The target is a DUF2835 domain-containing protein from Oceanospirillaceae.

Target sequence: MMQRIIVDLNISSDEYLRYYQGDARTVLAYSTDGRKVRFPAGVLQRVVTRDGVRGRFAILFNQQGKFEGIERVG

Starting antibody Fv, numbered sequentially along each chain: VH: QVQLQQSGPRLVRPSQTLSLTCAISGDSLDKFLVGSSWIRQSPSRGLEWLGRTLYLRGFYNDYAVSVKSRITVNPDTSRNQFTLQLNSVTPEDTALYYCARSSEEGGPFALAYWGQGTLVTVSS VL: QSALTQPASVSGSPGQSITISCTGTSSDDEYRNSVTWYQQHPDKAPKVLLYYVTERHSGVSSRFSGSKSGNTASLTISGLQAEDQADYHCSSGLGLPTLVFGGGTKLTVL

A model of the two together, with the target as the first chain:
């Protein structure tokens, strides 16, 4: 069963550029219920816009804790 | 419709610089999160991504480690084209060279548009 | 050696399903979620089939599907047709911002 963790992201375009340039390879965020969530920064490319990465997202993990996907939920 | 038209010499001597141009029609070079890449193909190495220029808040260039010391990719928004310059070529650089661009659909790593290809021979 | 390993060749008969694998040398989560598949006929540029492992590019037949398990992404072609005979390449971003291709797989339709 895939585990789904909800995070609010507010990453500016300038912050996104730092991820793209390799200054940080991993995003650290806190879920809406307070859990620490760490996922690969490269996946942000799927949801980035001209305004960066802003909104509420579901981060999907498999049972081994491996990242499976990201989707916008609000 | 997006189209990529390549131009440049087909024969280059060893130690010279290989220069190729890719002209874009139907889209803008400076489109957000669209990468413009050079790829080459040879029987011995298959497809080999060489590098790209990617538009974010400006153009950011990324190069394959194998050629990083010799390659430059130059965007030219005034002509809506981008170029490959590969310095100090050897016969091992003989290959079919492609330019390619990503699209908004598949993100910056999915190369949706390809030029016609240019067979470049490096020989004395 | 390429960081993405594909079988050199696969074959199948018309109407059958075949699967082509693309295996990374590490368990990088970014790799597992950024695989792109291309079809290349002789003397033609590659044509994108799938991106992000499973997503069909616009205009691509639903006979082409993608999946992943562990460090391996797979391209499945169902209802094999003669025109499917081509080279198939996978690619992935092994680390932003670079891109690598697999060695390619020649598909023969018998």
């Amino acid at each position: 069963m895939m585990q789904r963790i909800i995070v609010d992201l507010n990453i500016s375009s300038d912050e996104y550029l730092r991820y793209y340039q390799g200054d940080a390879r991993t995003v650290l965020a806190y879920s809406t219920d307070g859990r620490k969530v760490r996922f690969p920064a490269g996946v942000l490319q799927r949801v980035v816009t001209r305004d960066g990465v802003r909104g509420r997202f579901a981060i999907l993990f498999n049972q081994q804790g491996k990242f499976e996907g990201i989707e916008r939920v609000g | 419709q997006v189209q990529l038209q390549q131009s440049g010499p087909r024969l280059v001597r060893p130690s010279q610089t290989l220069s190729l141009t890719c002209a874009i029609s139907g889209d803008s070079l400076d489109k957000f999160l669209v990468g413009s890449s050079w790829i080459r193909q040879s029987p011995s190495r298959g497809l080999e991504w060489l590098g790209r220029t990617l538009y974010l808040r400006g153009f950011y260039n990324d190069y394959a480690v194998s050629v990083k010391s010799r390659i430059t990719v130059n965007p030219d928004t005034s002509r809506n084209q981008f170029t490959l310059q590969l310095n100090s070529v050897t016969p091992e650089d003989t290959a079919l060279y492609y330019c390619a661009r990503s699209s908004e659909e598949g993100g910056p790593f999915a190369l949706a548009y390809w030029g016609q290809g240019t067979l470049v021979t490096v020989s004395s | 050696q390429s960081a993405l390993t594909q079988p050199a060749s696969v074959s199948g008969s018309p109407g059958q399903s075949i699967t082509i694998s693309c295996t990374g040398t590490s368990s990088d989560d970014e790799y597992r979620n950024s695989v792109t598949w291309y079809q290349q006929h002789p003397d033609k540029a590659p044509k994108v089939l799938l991106y992000y492992v499973t997503e069909r590019h616009s205009g691509v037949s639903s006979r082409f599907s993608g999946s992943k398990s562990g460090n391996t992404a797979s391209l499945t072609i169902s209802g094999l047709q003669a025109e499917d005979q081509a080279d198939y390449h996978c690619s992935s971003g092994l680390g932003l911002p670079t891109l690598v291709f697999g060695g390619g797989t020649k598909l023969t339709v018998l």

Nothing here is measured in a lab; every structure and every effect on binding is a model's prediction.

Round one makes the swap light S27Q, and predicted affinity stays about the same. The serine, in CDR-L1, only grazes the target's K66, while the glutamine variant reaches it through a backbone hydrogen bond. That brings no clear advantage, so the starting design remains the baseline.

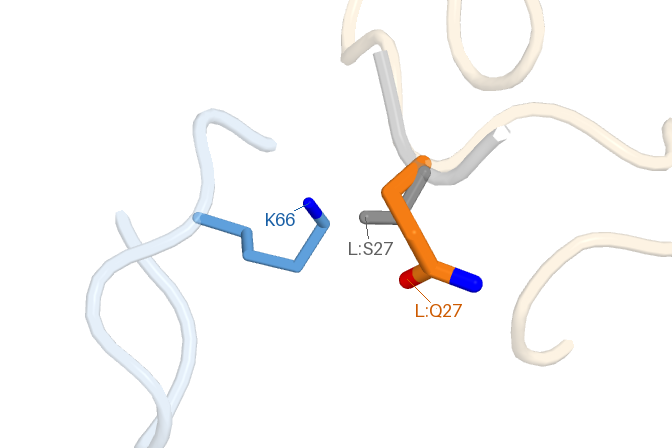
Light S27Q beside target K66, with the old side chain in gray, the new one in orange and the target in blue. Throughout, dashed lines are the polar contacts of just the one model drawn; the description keeps to bonds found in a majority of the models.

In round two, heavy L33A makes the modelled interaction weaker. This CDR-H1 leucine rests against the target's V48, and with alanine there the antibody cannot be placed with confidence. A lone methyl group is probably too short to keep the hydrophobic contact and offers nothing in its place. Leucine stays.

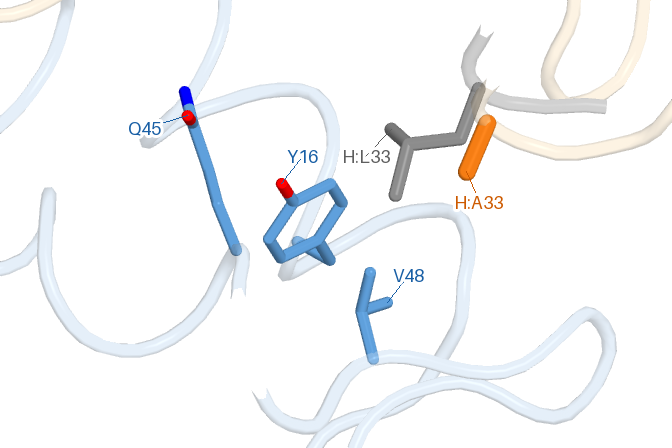
Heavy L33A with target Y16, Q45 and V48.

Round three combines heavy L56D/light Y52R, and the predicted effect is negative. In the baseline, heavy L56 in CDR-H2 lies against target Y16 and Y20, and light Y52 in CDR-L2 against target R46. The variant has no reliable binding geometry and is dropped. A carboxylate among aromatic rings could be costly, as could two arginines facing each other, but the round cannot separate them.

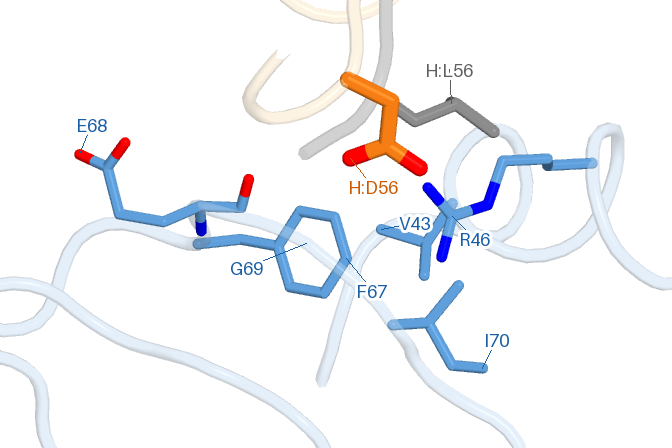
Heavy L56D, with the old binder overlaid on the new pose, and target V43, R46, F67, E68, G69 and I70.

Light D29W, in round four, gives a poorer predicted binder. The CDR-L1 aspartate touches target K66 and hydrogen bonds to the backbone of target F67. A bulky indole may not fit that spot, though the new complex is too uncertain to show it. The aspartate is kept.

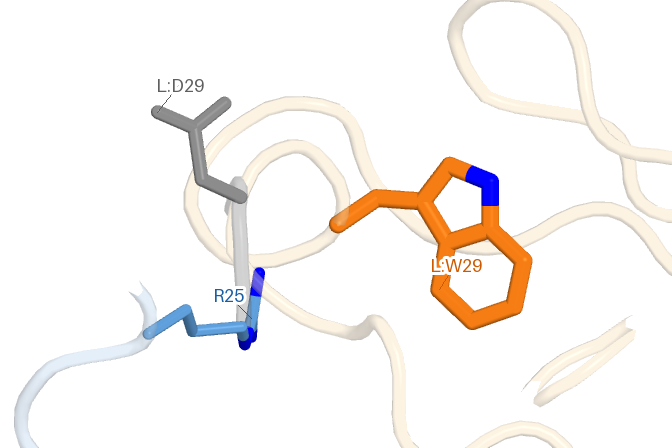
Light D29W and target R25, with the old binder overlaid on the new pose.

Round five's heavy Y60L is predicted to be harmless, with no real gain. The CDR-H2 tyrosine contacts target L17 and Q21. Leucine keeps L17 and trades Q21 for target Y20, which light L96 now touches too. The aromatic ring seems dispensable here, but the baseline does not change.

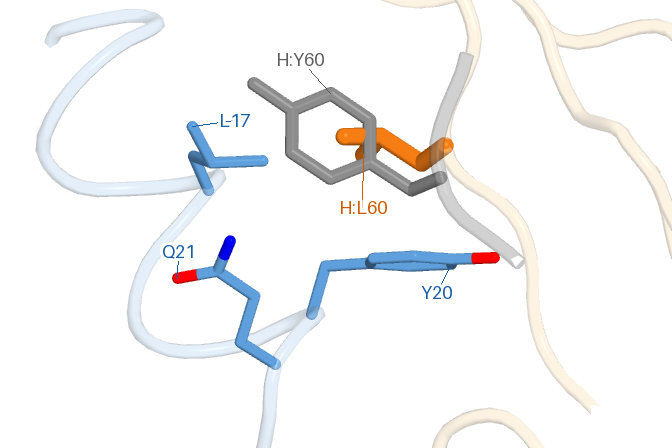
Heavy Y60L with target L17, Y20 and Q21.

With heavy R52I in round six, predicted affinity decreases. The CDR-H2 arginine hydrogen bonds to target Y20, something the short, nonpolar isoleucine side chain cannot do. The model settles on no trustworthy arrangement, leaving it unclear whether the bond or the change in shape matters more. The swap is discarded.

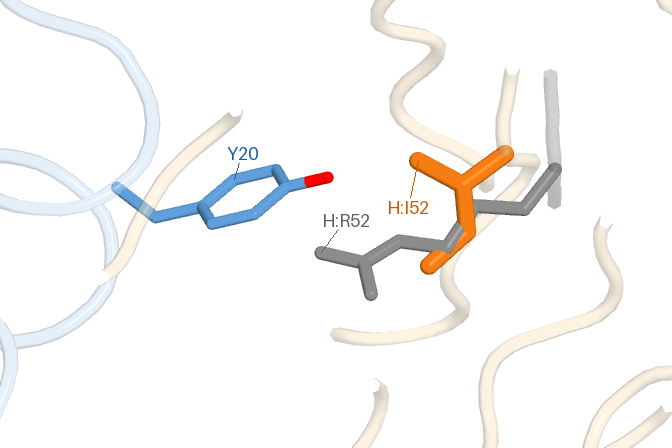
Heavy R52I with target Y20.

Round seven tries light N33R, which is predicted to be harmful. The CDR-L1 asparagine sits against target F67 and hydrogen bonds to its backbone. A long, charged arginine may be hard to accommodate so close in, although there is no dependable structure to check. Asparagine remains.

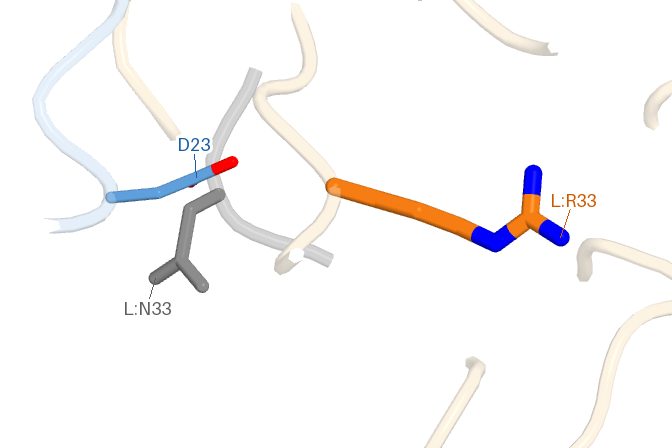
Light N33R and target D23, with the old binder overlaid on the new pose.

Round eight brings light P97R, and the modelled interaction gets much stronger. Both proline and arginine lean on target Y20 from CDR-L3, but the neighbouring light L96 now adds contacts with target Y19, Y20 and Q45. Arginine can lie favorably along an aromatic ring, and removing proline may let the loop settle closer. Heavy R52 loses its hydrogen bond to target Y20, so that bond appears unnecessary in this setting. The variant becomes the baseline.

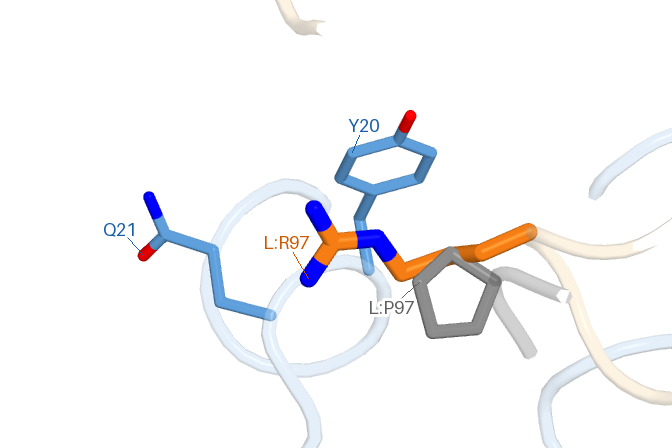
Light P97R with target Y20 and Q21.

Heavy F32Q/R57K, in round nine, has a strongly negative predicted effect. Heavy F32 in CDR-H1 spans target V48, T49 and R50, whereas glutamine reaches only R50. In CDR-H2, lysine keeps the arginine's salt bridge to target D14 but not its contact with target L17. Heavy P108 also lets go of target Q45, and new contacts, including a salt bridge from heavy E104 to target R50, fail to compensate. Losing the broad phenyl ring is a plausible cause, though neither swap is tested alone. Both are set aside.

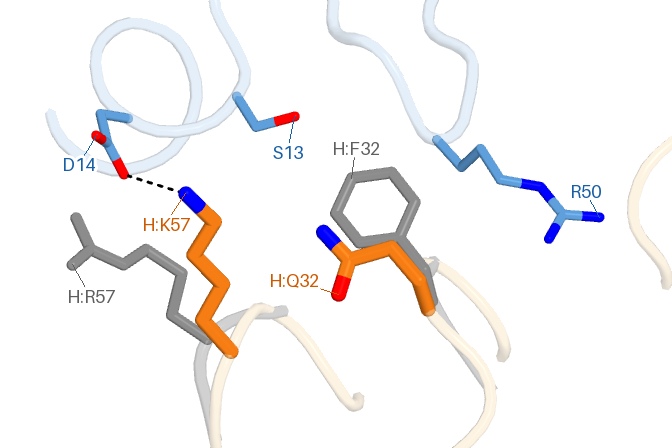
Heavy F32Q/R57K, with the old binder overlaid on the new pose, and target S13, D14 and R50.

Round ten pairs heavy F32P/light R97N and yields a far poorer predicted binder. It removes both the ring covering target V48, T49 and R50 and the arginine lying on target Y20, and proline may also distort CDR-H1. The resulting complex is too uncertain to apportion blame, and the baseline holds.

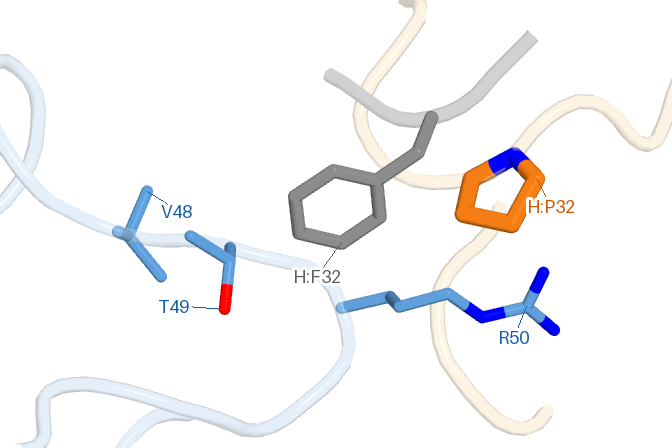
Heavy F32P with target V48, T49 and R50.

In round eleven the swap is light L96M, and predicted affinity increases. The CDR-L3 leucine already touches target Y19, Y20, G42 and Q45; methionine keeps these and extends to target Y16 and A41. Its longer, unbranched side chain probably fits better between these two helical stretches. Although heavy P108 and F109 in CDR-H3 lose touch with target Q45, the swap joins light P97R in the baseline.

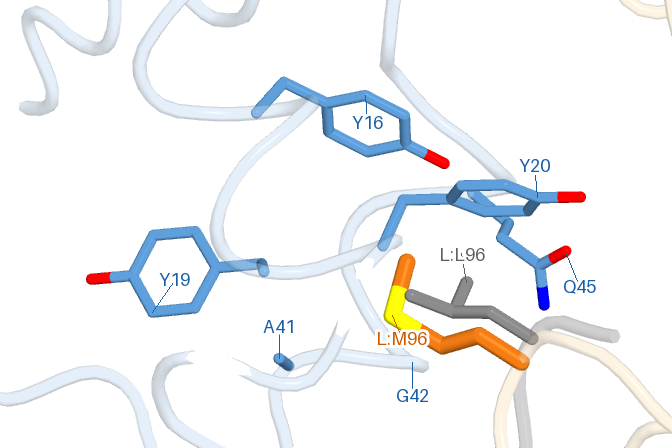
Light L96M with target Y16, Y19, Y20, A41, G42 and Q45.

Light N33I, in round twelve, leaves the modelled interaction about as strong as before. Asparagine's hydrogen bond to the backbone of target F67 gives way to hydrophobic contact with target V43 and F67. It looks like an even trade between similarly sized side chains, and it is not carried forward.

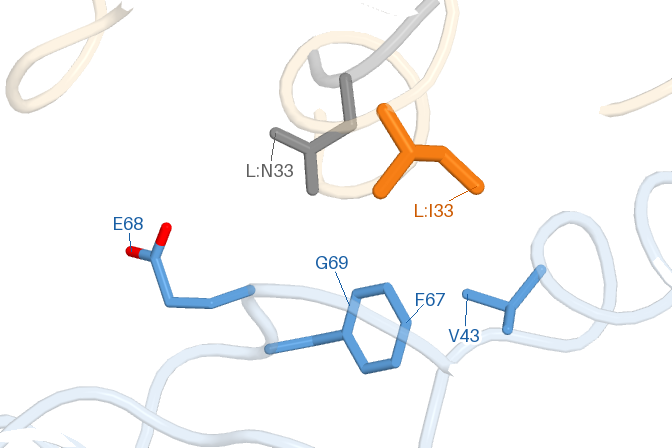
Light N33I with target V43, F67, E68 and G69.

Round thirteen tests heavy L33N/R57K, and the predicted effect is positive. At heavy position 33, leucine's contact with target V48 is replaced by a hydrogen bond to the backbone of target Q45, which an alanine side chain could not offer. Lysine does what arginine did, touching target S13 and L17 and pairing with D14. Elsewhere, heavy L56 picks up target Y16, and heavy P108 and F109 return to target Q45. The contacts point toward the asparagine, but no variant isolates it. Both swaps enter the baseline.

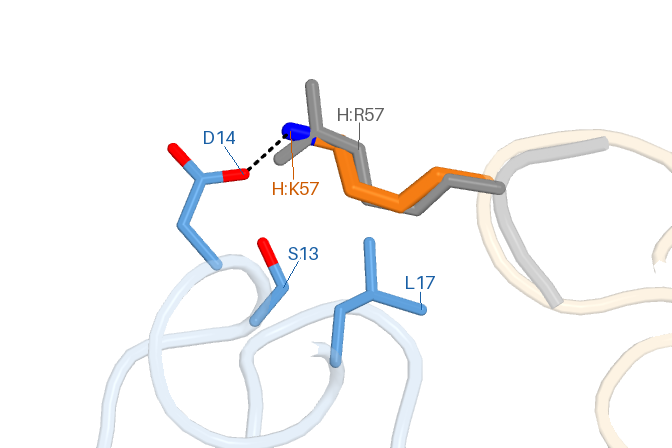
Heavy R57K with target S13, D14 and L17.

With heavy L56P in round fourteen, the modelled interaction gets weaker. Leucine nestles against target Y16, L17 and Y20, while proline holds only L17. Heavy K57 now hydrogen bonds to target S13, but heavy N33 and F109 both lose target Q45. Proline probably lacks the reach to cover the tyrosines and may shift how the antibody sits. Leucine is retained.

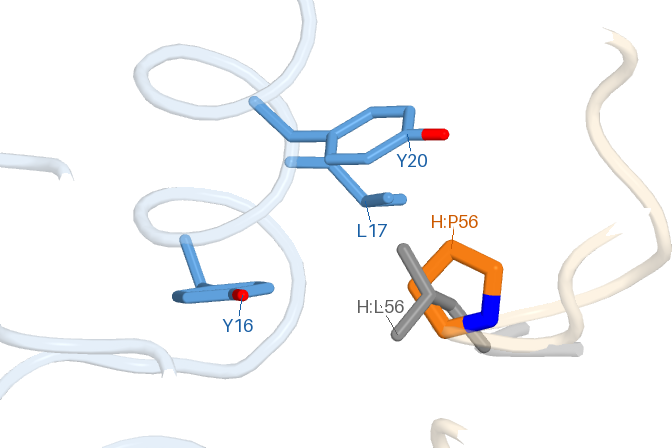
Heavy L56P with target Y16, L17 and Y20.

Round fifteen's heavy Y60M is predicted to be neutral. Methionine touches target L17 and Y20 just as tyrosine now does. Together with the earlier leucine variant, this suggests that several sizeable hydrophobic side chains can serve here. The baseline keeps its tyrosine.

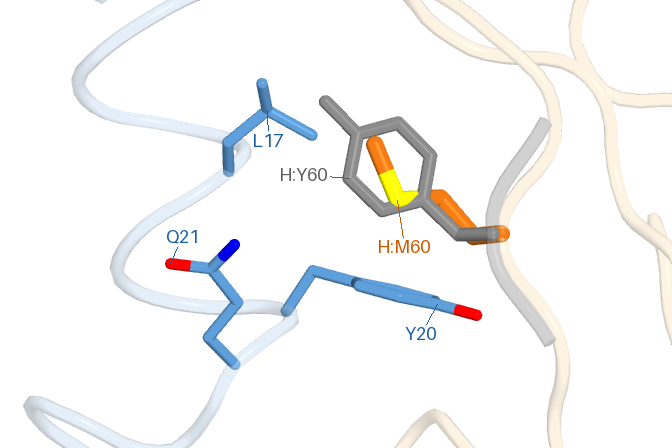
Heavy Y60M with target L17, Y20 and Q21.

In round sixteen, light D29Q barely changes predicted affinity. The aspartate at this stage rests on target P40, and glutamine touches target K66 instead. The negative charge seems unnecessary, which fits the idea that tryptophan's problem is bulk. The swap is not adopted.

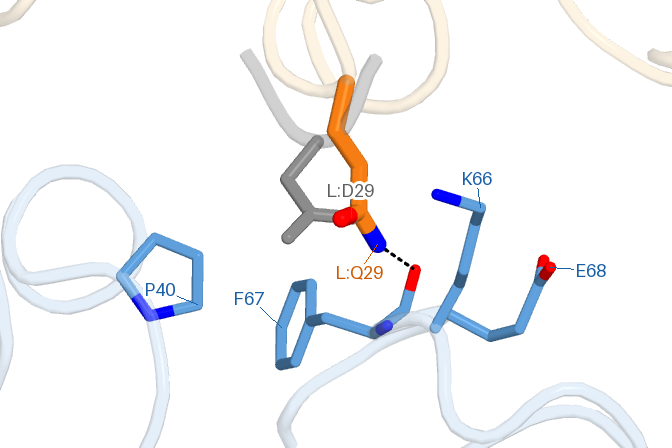
Light D29Q with target P40, K66, F67 and E68.

The best design overall carries heavy L33N/R57K and light L96M/P97R. It is a far better predicted binder than the start, and its interface is modelled with confidence.

Final sequence: VH: QVQLQQSGPRLVRPSQTLSLTCAISGDSLDKFNVGSSWIRQSPSRGLEWLGRTLYLKGFYNDYAVSVKSRITVNPDTSRNQFTLQLNSVTPEDTALYYCARSSEEGGPFALAYWGQGTLVTVSS VL: QSALTQPASVSGSPGQSITISCTGTSSDDEYRNSVTWYQQHPDKAPKVLLYYVTERHSGVSSRFSGSKSGNTASLTISGLQAEDQADYHCSSGLGMRTLVFGGGTKLTVL

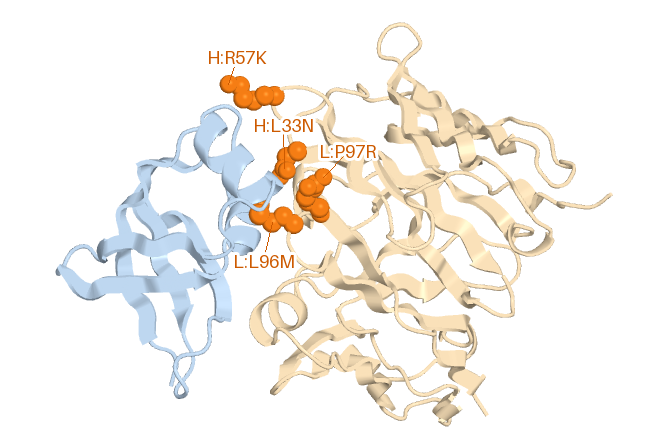
The whole final complex, with the target in pale blue, the binder in pale orange and side chains that differ from the start as orange spheres.

For this target, the predictions favor thorough coverage of the helical face bearing Y16, L17, Y19 and Y20. The clearest gains come from CDR-L3, with arginine at light 97 against target Y20 and a flexible methionine at light 96 reaching across to target A41, G42 and Q45. CDR-H2 completes the cover with leucines at heavy 54 and 56, a sizeable hydrophobic residue at heavy 60 and a positive charge at heavy 57 for target D14.

Around the target's Q45 to R50 stretch, the predictions favor phenylalanine at heavy 32, though it is only ever changed alongside another swap. Heavy 33 seems to need a side chain that engages the target, either leucine on V48 or, in the better-ranked pairing with heavy K57, asparagine bonding to the Q45 backbone. The best model also holds target R46 with light Y52 and E55, and target E68 with positively charged light R32 and K68. Nearby, light 29 accepts aspartate or glutamine, and light 33 asparagine or isoleucine.

The predictions argue against very large side chains at light 29 and 33, alanine at heavy 33, isoleucine at heavy 52 and proline at heavy 56. Paired swaps add more tentative warnings against removing the ring at heavy 32, putting an acid at heavy 56 or facing the target's R46 with another positive charge.